# Reading the interface of a minibinder for dephospho-CoA kinase

The target is dephospho-CoA kinase from Mycoplasmopsis synoviae: MIAVVGKVCSGKTTFLKKLEQEGKKVFIADEFVKSLYENKDFCQKMQKLINFDLLTKNKLDKFKIKKLFSENKDLFEEFEKQVHLEVFKYLSENKFDFAEIPALNSKHANFCSLISKIYVHKVDENTRIKFCKKRNVDSEALKILDALNSYNWTDLKNYNGILVVDKL

The starting design is a 75-residue minibinder: HLSPEDQARRRELERQADSAKHTIKWKIADYDGLFNSPDSKDDSPETRRKKREMMEHIKRLFREWQRLIREIEAM

The two are predicted to dock like this:
Amino acid sequence: MIAVVGKVCSGKTTFLKKLEQEGKKVFIADEFVKSLYENKDFCQKMQKLINFDLLTKNKLDKFKIKKLFSENKDLFEEFEKQVHLEVFKYLSENKFDFAEIPALNSKHANFCSLISKIYVHKVDENTRIKFCKKRNVDSEALKILDALNSYNWTDLKNYNGILVVDKL
Amino acid sequence: HLSPEDQARRRELERQADSAKHTIKWKIADYDGLFNSPDSKDDSPETRRKKREMMEHIKRLFREWQRLIREIEAM
């Protein structure tokens, strides 16, 4: 399975959807996690496991999850762990050609064990800024988001023994 | 090479840096989603002031995150 990475507003999701239209099996973390928040069994499991009000109309409510983070970091870490474990289970039980993964450096799940290659999806900086502007991402905020990235993919030839490439 | 005491301190600094990173990301999402639309009909002086105050808060959190990272790297 090839992991697809890139900067904020690099067009990763558009690229992945194009691959899916071409017949590839593609995993998009944001879409899967959104479906988990609406999954009856997962929502009940989370409410039983996490002693905190998480549900609205029997679905995980992202505003209550944000409140959990602000009020109890340890319980939020357990929430995050369960989400990462569900993603890992789903990726392990299904065969995907390409995946956007929530955190390659997760301390909860060894996503790298499922990956044969990392592809860095790039777009020129002027185009990236235009994509961010259309998404209402402020340029000062973008600089901060870029600095928070724990990895500089342009300088890496290898990540945890996995080959990193900028062309497929 | 780190002593047990220094290993515990490093883990605590890493927890604090991760918490700061999550907080910054969520505050940027609030900043961009609620107040940063150039096409917003609510382009009042009050909204512009709130936008500036939110960004100043984000920058303070970012400087704290940078301080934590520098301390980790110095170990």
């Amino acid at each position: 399975m090839i992991a697809v990475v890139g900067k904020v507003c690099s067009g990763k999701t558009t690229f992945l959807k194009k691959l899916e239209q071409e017949g590839k099996k593609v995993f998009i973390a944001d879409e899967f996690v959104k479906s988990l928040y609406e999954n009856k069994d997962f929502c009940q499991k989370m409410q039983k496991l996490i002693n905190f009000d998480l549900l609205t109309k029997n679905k995980l409510d992202k505003f209550k999850i944000k409140k959990l983070f602000s009020e109890n970091k340890d319980l939020f870490e357990e929430f995050e762990k369960q989400v990462h474990l569900e993603v890992f289970k789903y990726l392990s039980e299904n065969k995907f050609d390409f995946a956007e993964i929530p955190a390659l450096n997760s301390k909860h799940a060894n996503f790298c064990s499922l990956i044969s290659k990392i592809y860095v999806h790039k777009v020129d900086e002027n185009t990236r800024i235009k994509f961010c502007k259309k998404r209402n991402v402020d340029s000062e905020a973008l600089k901060i988001l870029d600095a928070l990235n724990s990895y500089n993919w342009t300088d890496l030839k290898n990540y945890n023994g996995i080959l990193v490439v900028d062309k497929l | 090479h780190l002593s047990p005491e220094d290993q515990a301190r490093r883990r605590e600094l890493e927890r604090q840096a991760d918490s700061a990173k999550h907080t910054i990301k969520w505050k940027i999402a609030d900043y961009d989603g609620l107040f940063n639309s150039p096409d917003s009909k609510d382009d009042s002086p009050e909204t512009r002031r709130k936008k500036r105050e939110m960004m100043e808060h984000i920058k303070r959190l970012f400087r704290e995150w940078q301080r934590l990272i520098r301390e980790i790297e110095a170990m």

The site is largely helical. On the target, F69 and F76 form an aromatic patch bordered by K66, K73, D74, E77 and E80. A second hydrophobic patch, A141, I144, L145, A147 and L148, lies beside E140 and a loop carrying N136 and D138. The binder's first helix reaches both patches, while its second meets the stretch from E140 to L148.

All structures and binding effects here are computed, not measured.

## 1. True or false: D32->F + F62->W would outperform the starting design?

False: predicted binding is far worse. F32 settles against target N136, V137 and A141, and W62 keeps the partners F62 had. However, binder I28 loses target A141 and binder Y31 loses target D138, so the added bulk may displace its neighbors.

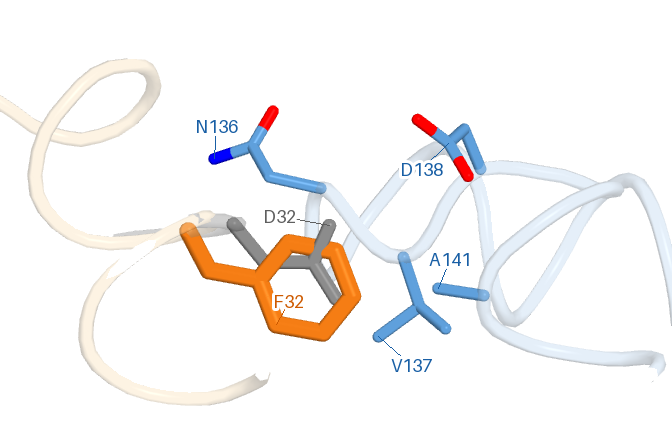
D32->F near target N136, V137, D138 and A141, with the old side chain gray, the new one orange and target residues blue. In every panel, a dashed line is a polar contact in that particular model; a bond that most other predictions lack is treated as absent in the text.

## 2. What happens to binding with I24->H + K25->G?

It likely drops sharply, and the complex cannot be modelled reliably. I24 rested against target L148, while K25 only grazed the target. Histidine is a more polar partner for leucine and glycine can weaken a helix, so either could be responsible.

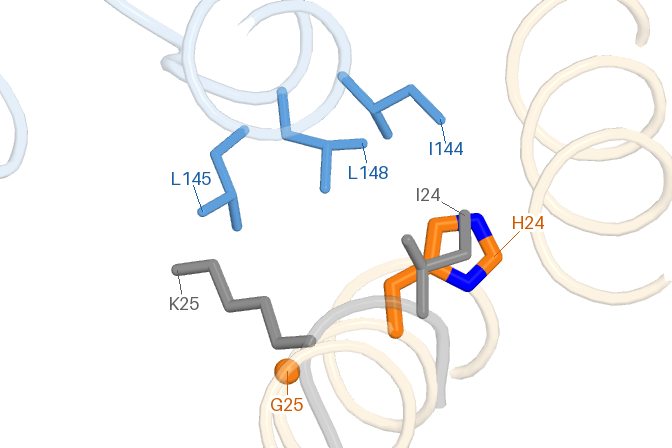
I24->H + K25->G laid onto the earlier pose, beside target I144, L145 and L148.

## 3. Would K21->F + I28->R be worth keeping?

No, predicted binding declines steeply, and the binder sits differently. F21 still touches target L148 but cannot make lysine's hydrogen bond to its backbone. R28 bonds to the backbone of target L145, yet gives up isoleucine's contacts with A141 and I144. A charge probably suits this greasy patch poorly.

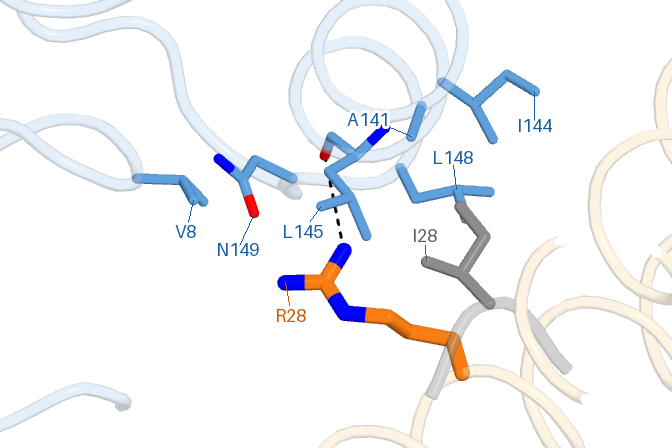
I28->R among target A141, I144, L145 and L148.

## 4. True or false: I58->Q + K59->Q would beat the starting design?

False: it is predicted to do far worse, with no dependable placement on the target. The pair removes K59's salt bridge to target E140 and puts a polar group at the edge of target I144. Their separate costs are unknown.

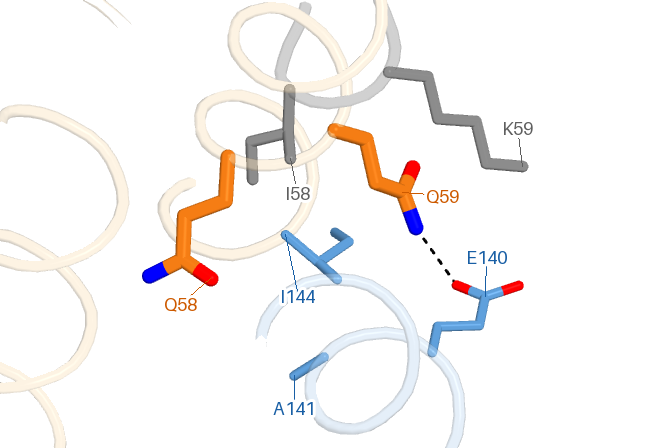
I58->Q + K59->Q near target E140, A141 and I144.

## 5. How does binding respond to K21->R + I24->G?

It likely falls a long way, and the binder's position becomes uncertain. Both original residues touched target L148. Arginine preserves the charge, but glycine removes a hydrophobic side chain entirely, making position 24 the more natural suspect.

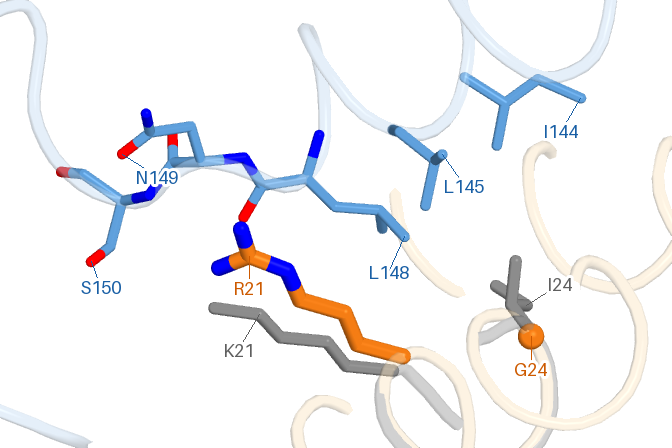
K21->R + I24->G laid onto the earlier pose, near target L145, L148 and N149.

## 6. Is N36->Q + K59->Y worth adopting?

Not especially; predicted binding barely changes. N36 only brushed target N136, whereas the longer Q36 lies against it and hydrogen-bonds to the backbone of R135. Y59 trades the salt bridge with target E140 for a hydrogen bond and adds contact with I144. Gains and losses may cancel, and the starting design stays.

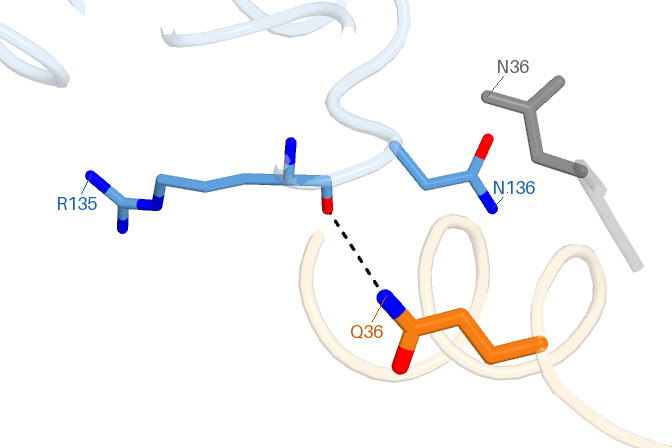
N36->Q by target R135 and N136, with the old binder laid onto the new pose.

## 7. True or false: S19->L + F62->L would outperform the starting design?

True: predicted binding improves, and both mutations carry forward. Serine hardly reached the target, but L19 leans on target K73, whose long hydrocarbon stem can suit leucine. L62 keeps target I144, A147 and L148 with less bulk. Binder I58 now meets I144, though binder I28 loses A141. Neither mutation can take sole credit.

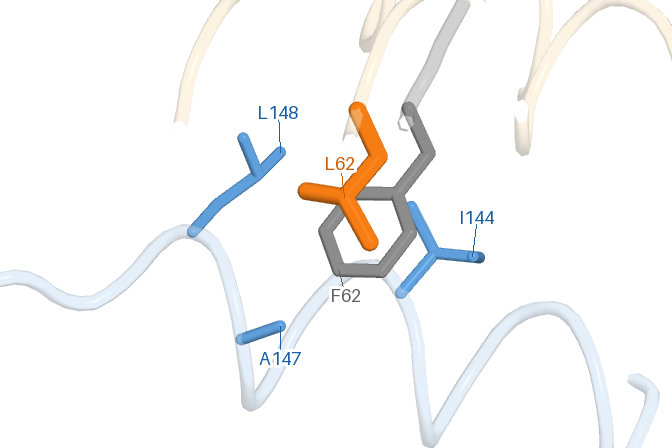
F62->L against target I144, A147 and L148.

## 8. What does L19->R + K59->Y do to binding?

It likely goes down relative to the best design so far. R19 keeps target K73 and adds salt bridges to D74 and E77. Y59 behaves as in trial 6, and binder Y31 loses a hydrogen bond to target D138. The new bridges may not repay the cost of stripping water from charged groups.

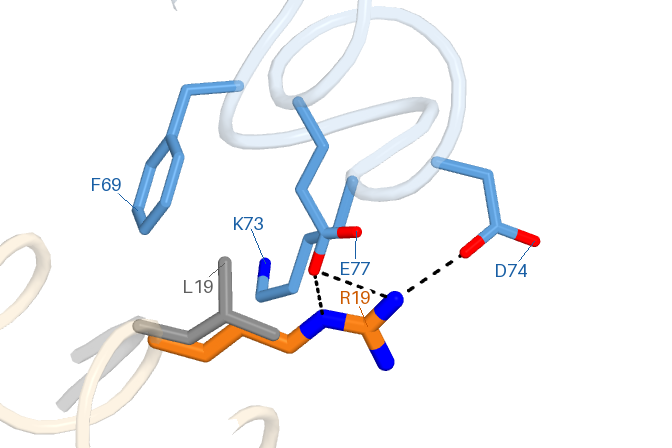
L19->R among target F69, K73, D74 and E77.

## 9. Would I24->G + D32->F earn a place?

No, predicted binding is much weaker. G24 lets go of target L148, while F32 reaches target V8, R135 and V137. The binder shifts and forms new salt bridges, but its L19 leaves target K73 and its H22 leaves target F76. The new contacts apparently cannot replace the original fit.

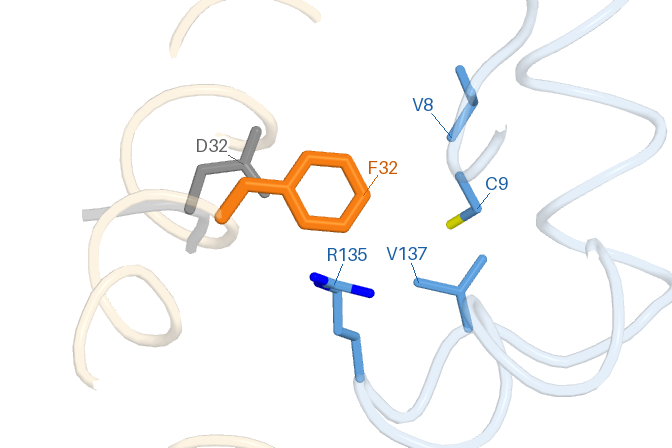
D32->F near target V8, R135 and V137, with the old binder laid onto the new pose.

## 10. True or false: R15->L + M55->F would beat the best design so far?

False: the prediction is far worse and yields no trustworthy arrangement. Leucine cannot reproduce R15's salt bridges to target D74 and E77. Phenylalanine may also fit less easily than flexible methionine beside target E140.

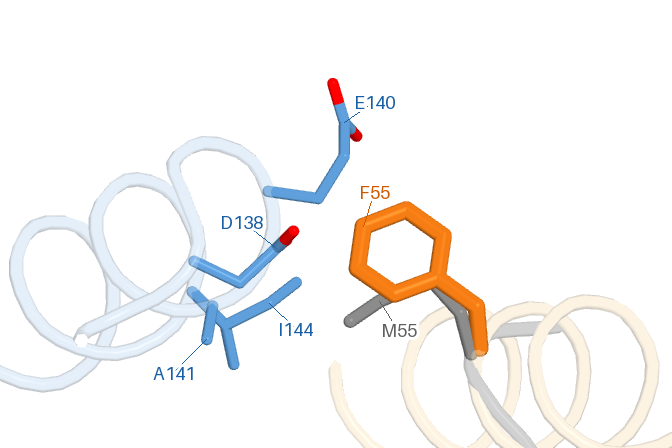
M55->F laid onto the earlier pose, near target D138, E140, A141 and I144.

## 11. What happens to binding with T23->N + D32->G?

It likely goes up, and this becomes the best design so far. N23 touches target F69 as threonine did, and G32 only skims target N136. The gains appear nearby: binder Y31 meets target A141, and binder N36 hydrogen-bonds to target D138. Removing an acid near D138 may let this region settle closer, although the two mutations are not separated.

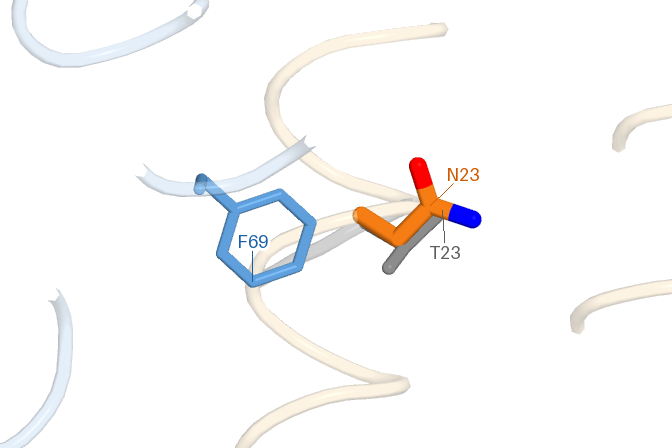
T23->N beside target F69.

## 12. Would H22->T + I28->V be worth keeping?

Not especially; predicted binding is about level, so neither is kept. T22 holds target F69 and F76 without histidine's hydrogen bond to E80, and V28 holds target I144 and L145. Binder D18 swaps an awkward approach to target E80 for a salt bridge with K107, perhaps offsetting that missing bond and binder L62's lost contact with target I144.

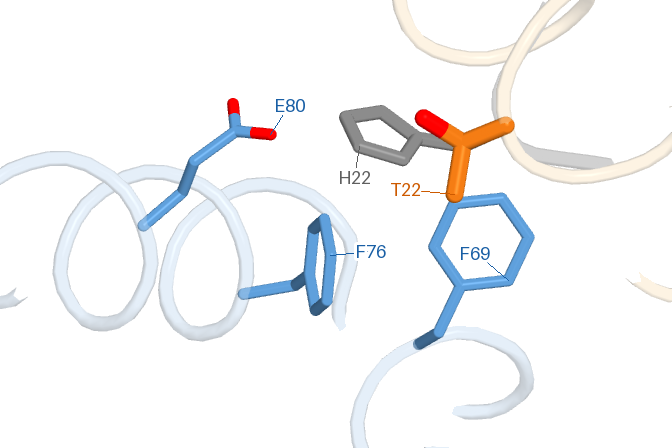
H22->T near target F69, F76 and E80.

## 13. True or false: R15->K + S37->M would outperform the best design so far?

False: it is predicted to fall far short, with no reliable docking. Lysine keeps the charge but lacks arginine's broad, forked tip, which may matter for spanning target D74 and E77. S37, in a binder loop, scarcely met target N136, but its replacement could contribute too.

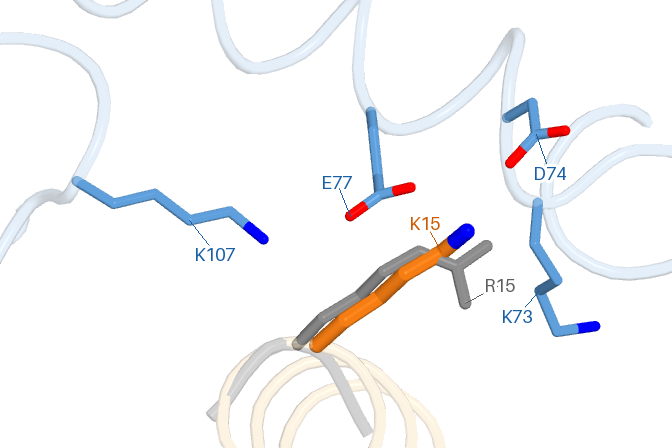
R15->K laid onto the earlier pose, near target K73, D74, E77 and K107.

## 14. How does binding respond to D30->T + L62->I?

It likely drops steeply, and the modelled complex is uncertain. Threonine forfeits D30's salt bridge to target K66. Isoleucine branches closer to the backbone than leucine and may sit less well against target I144, A147 and L148.

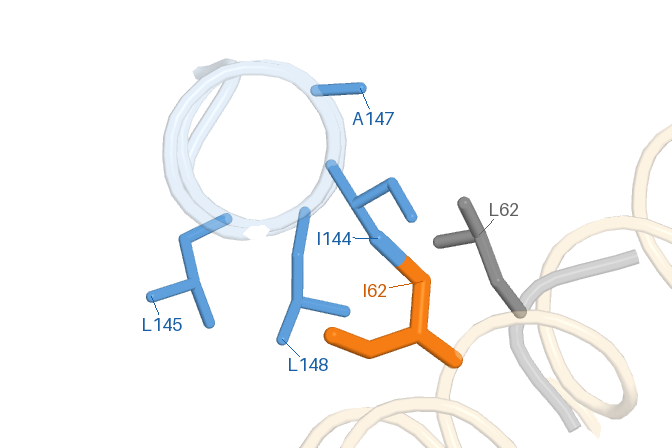
L62->I near target I144, L145, A147 and L148.

## 15. Is R15->Q + I58->T worth adopting?

No, predicted binding declines greatly. Q15 still reaches target D74 and E77, but with neutral hydrogen bonds in place of salt bridges. T58 offers target I144 less hydrophobic surface. Binder K21 also loses its bond to the target L148 backbone, and binder Y31 loses target A141, suggesting a wider loosening.

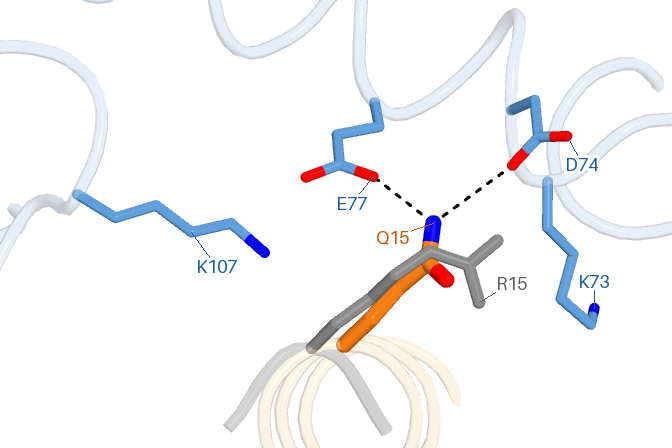
R15->Q near target K73, D74, E77 and K107.

## 16. True or false: I28->K + P38->A would beat the best design so far?

False: predicted binding is far poorer, with no convincing placement. As in trial 3, a positive charge replaces the isoleucine facing target I144 and L145. P38 had little contact with the target, though losing it could alter the binder's loop.

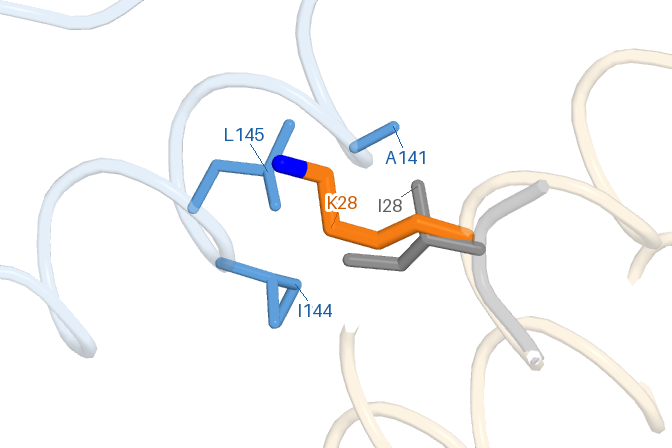
I28->K laid onto the earlier pose, near target A141, I144 and L145.

## 17. What does L19->M + H22->V do to binding?

It likely stays put, so neither mutation is kept. M19 extends leucine's contacts with target F69 and K73 to F76 and E77. V22 keeps both target rings but drops the hydrogen bond to E80. Binder D18 again pairs with target K107, while binder Y31 loses target A141. The changes seem to balance.

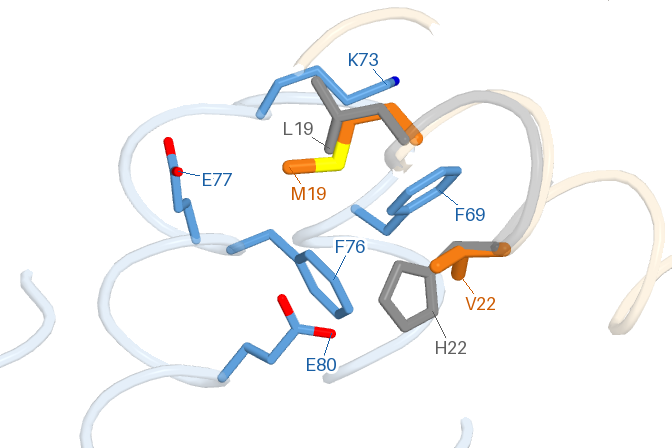
L19->M + H22->V among target F69, K73, F76, E77 and E80.

## What this target wants

The best design overall carries S19->L + T23->N + D32->G + F62->L. It is predicted to bind far better than the start, with a confidently modelled interface.

Its sequence is: HLSPEDQARRRELERQADLAKHNIKWKIADYGGLFNSPDSKDDSPETRRKKREMMEHIKRLLREWQRLIREIEAM

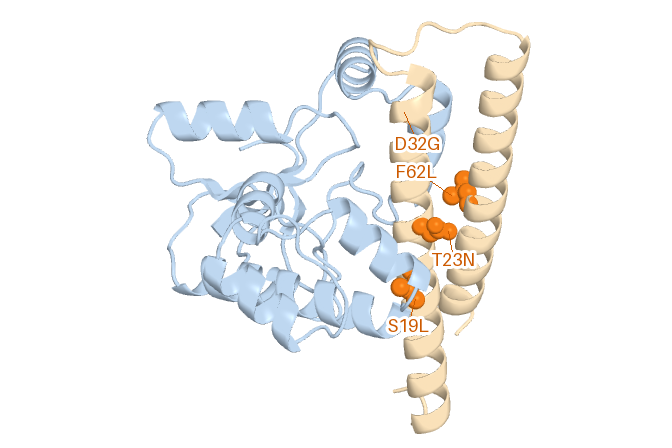
The final complex, with the target pale blue, the binder pale orange and side chains that differ from the start as orange spheres.

Every trial changes two residues, so single-position lessons are inferences. The predictions favor hydrophobic cover for the target's I144 to L148 stretch: isoleucine at binder position 24, isoleucine or valine at 28 and leucine at 62, supported by I58 and W65. Against the target's F69 and F76 patch, they favor leucine or methionine at binder position 19, alongside the untested W26. Binder position 22 tolerates histidine, threonine or valine.

Around these patches, the favored design pairs binder R15 with target D74 and E77, binder D30 with target K66, and binder K59 with target E140. Binder K21 bonds to the target L148 backbone. Glycine at binder position 32 may help Y31 and N36 engage target D138.

On the binder, the predictions argue against replacing R15, putting glycine or histidine at 24, a positive charge at 28, phenylalanine at 32 or a polar residue at 58. Extra contacts alone do not ensure better predicted binding, especially when they disturb those already in place.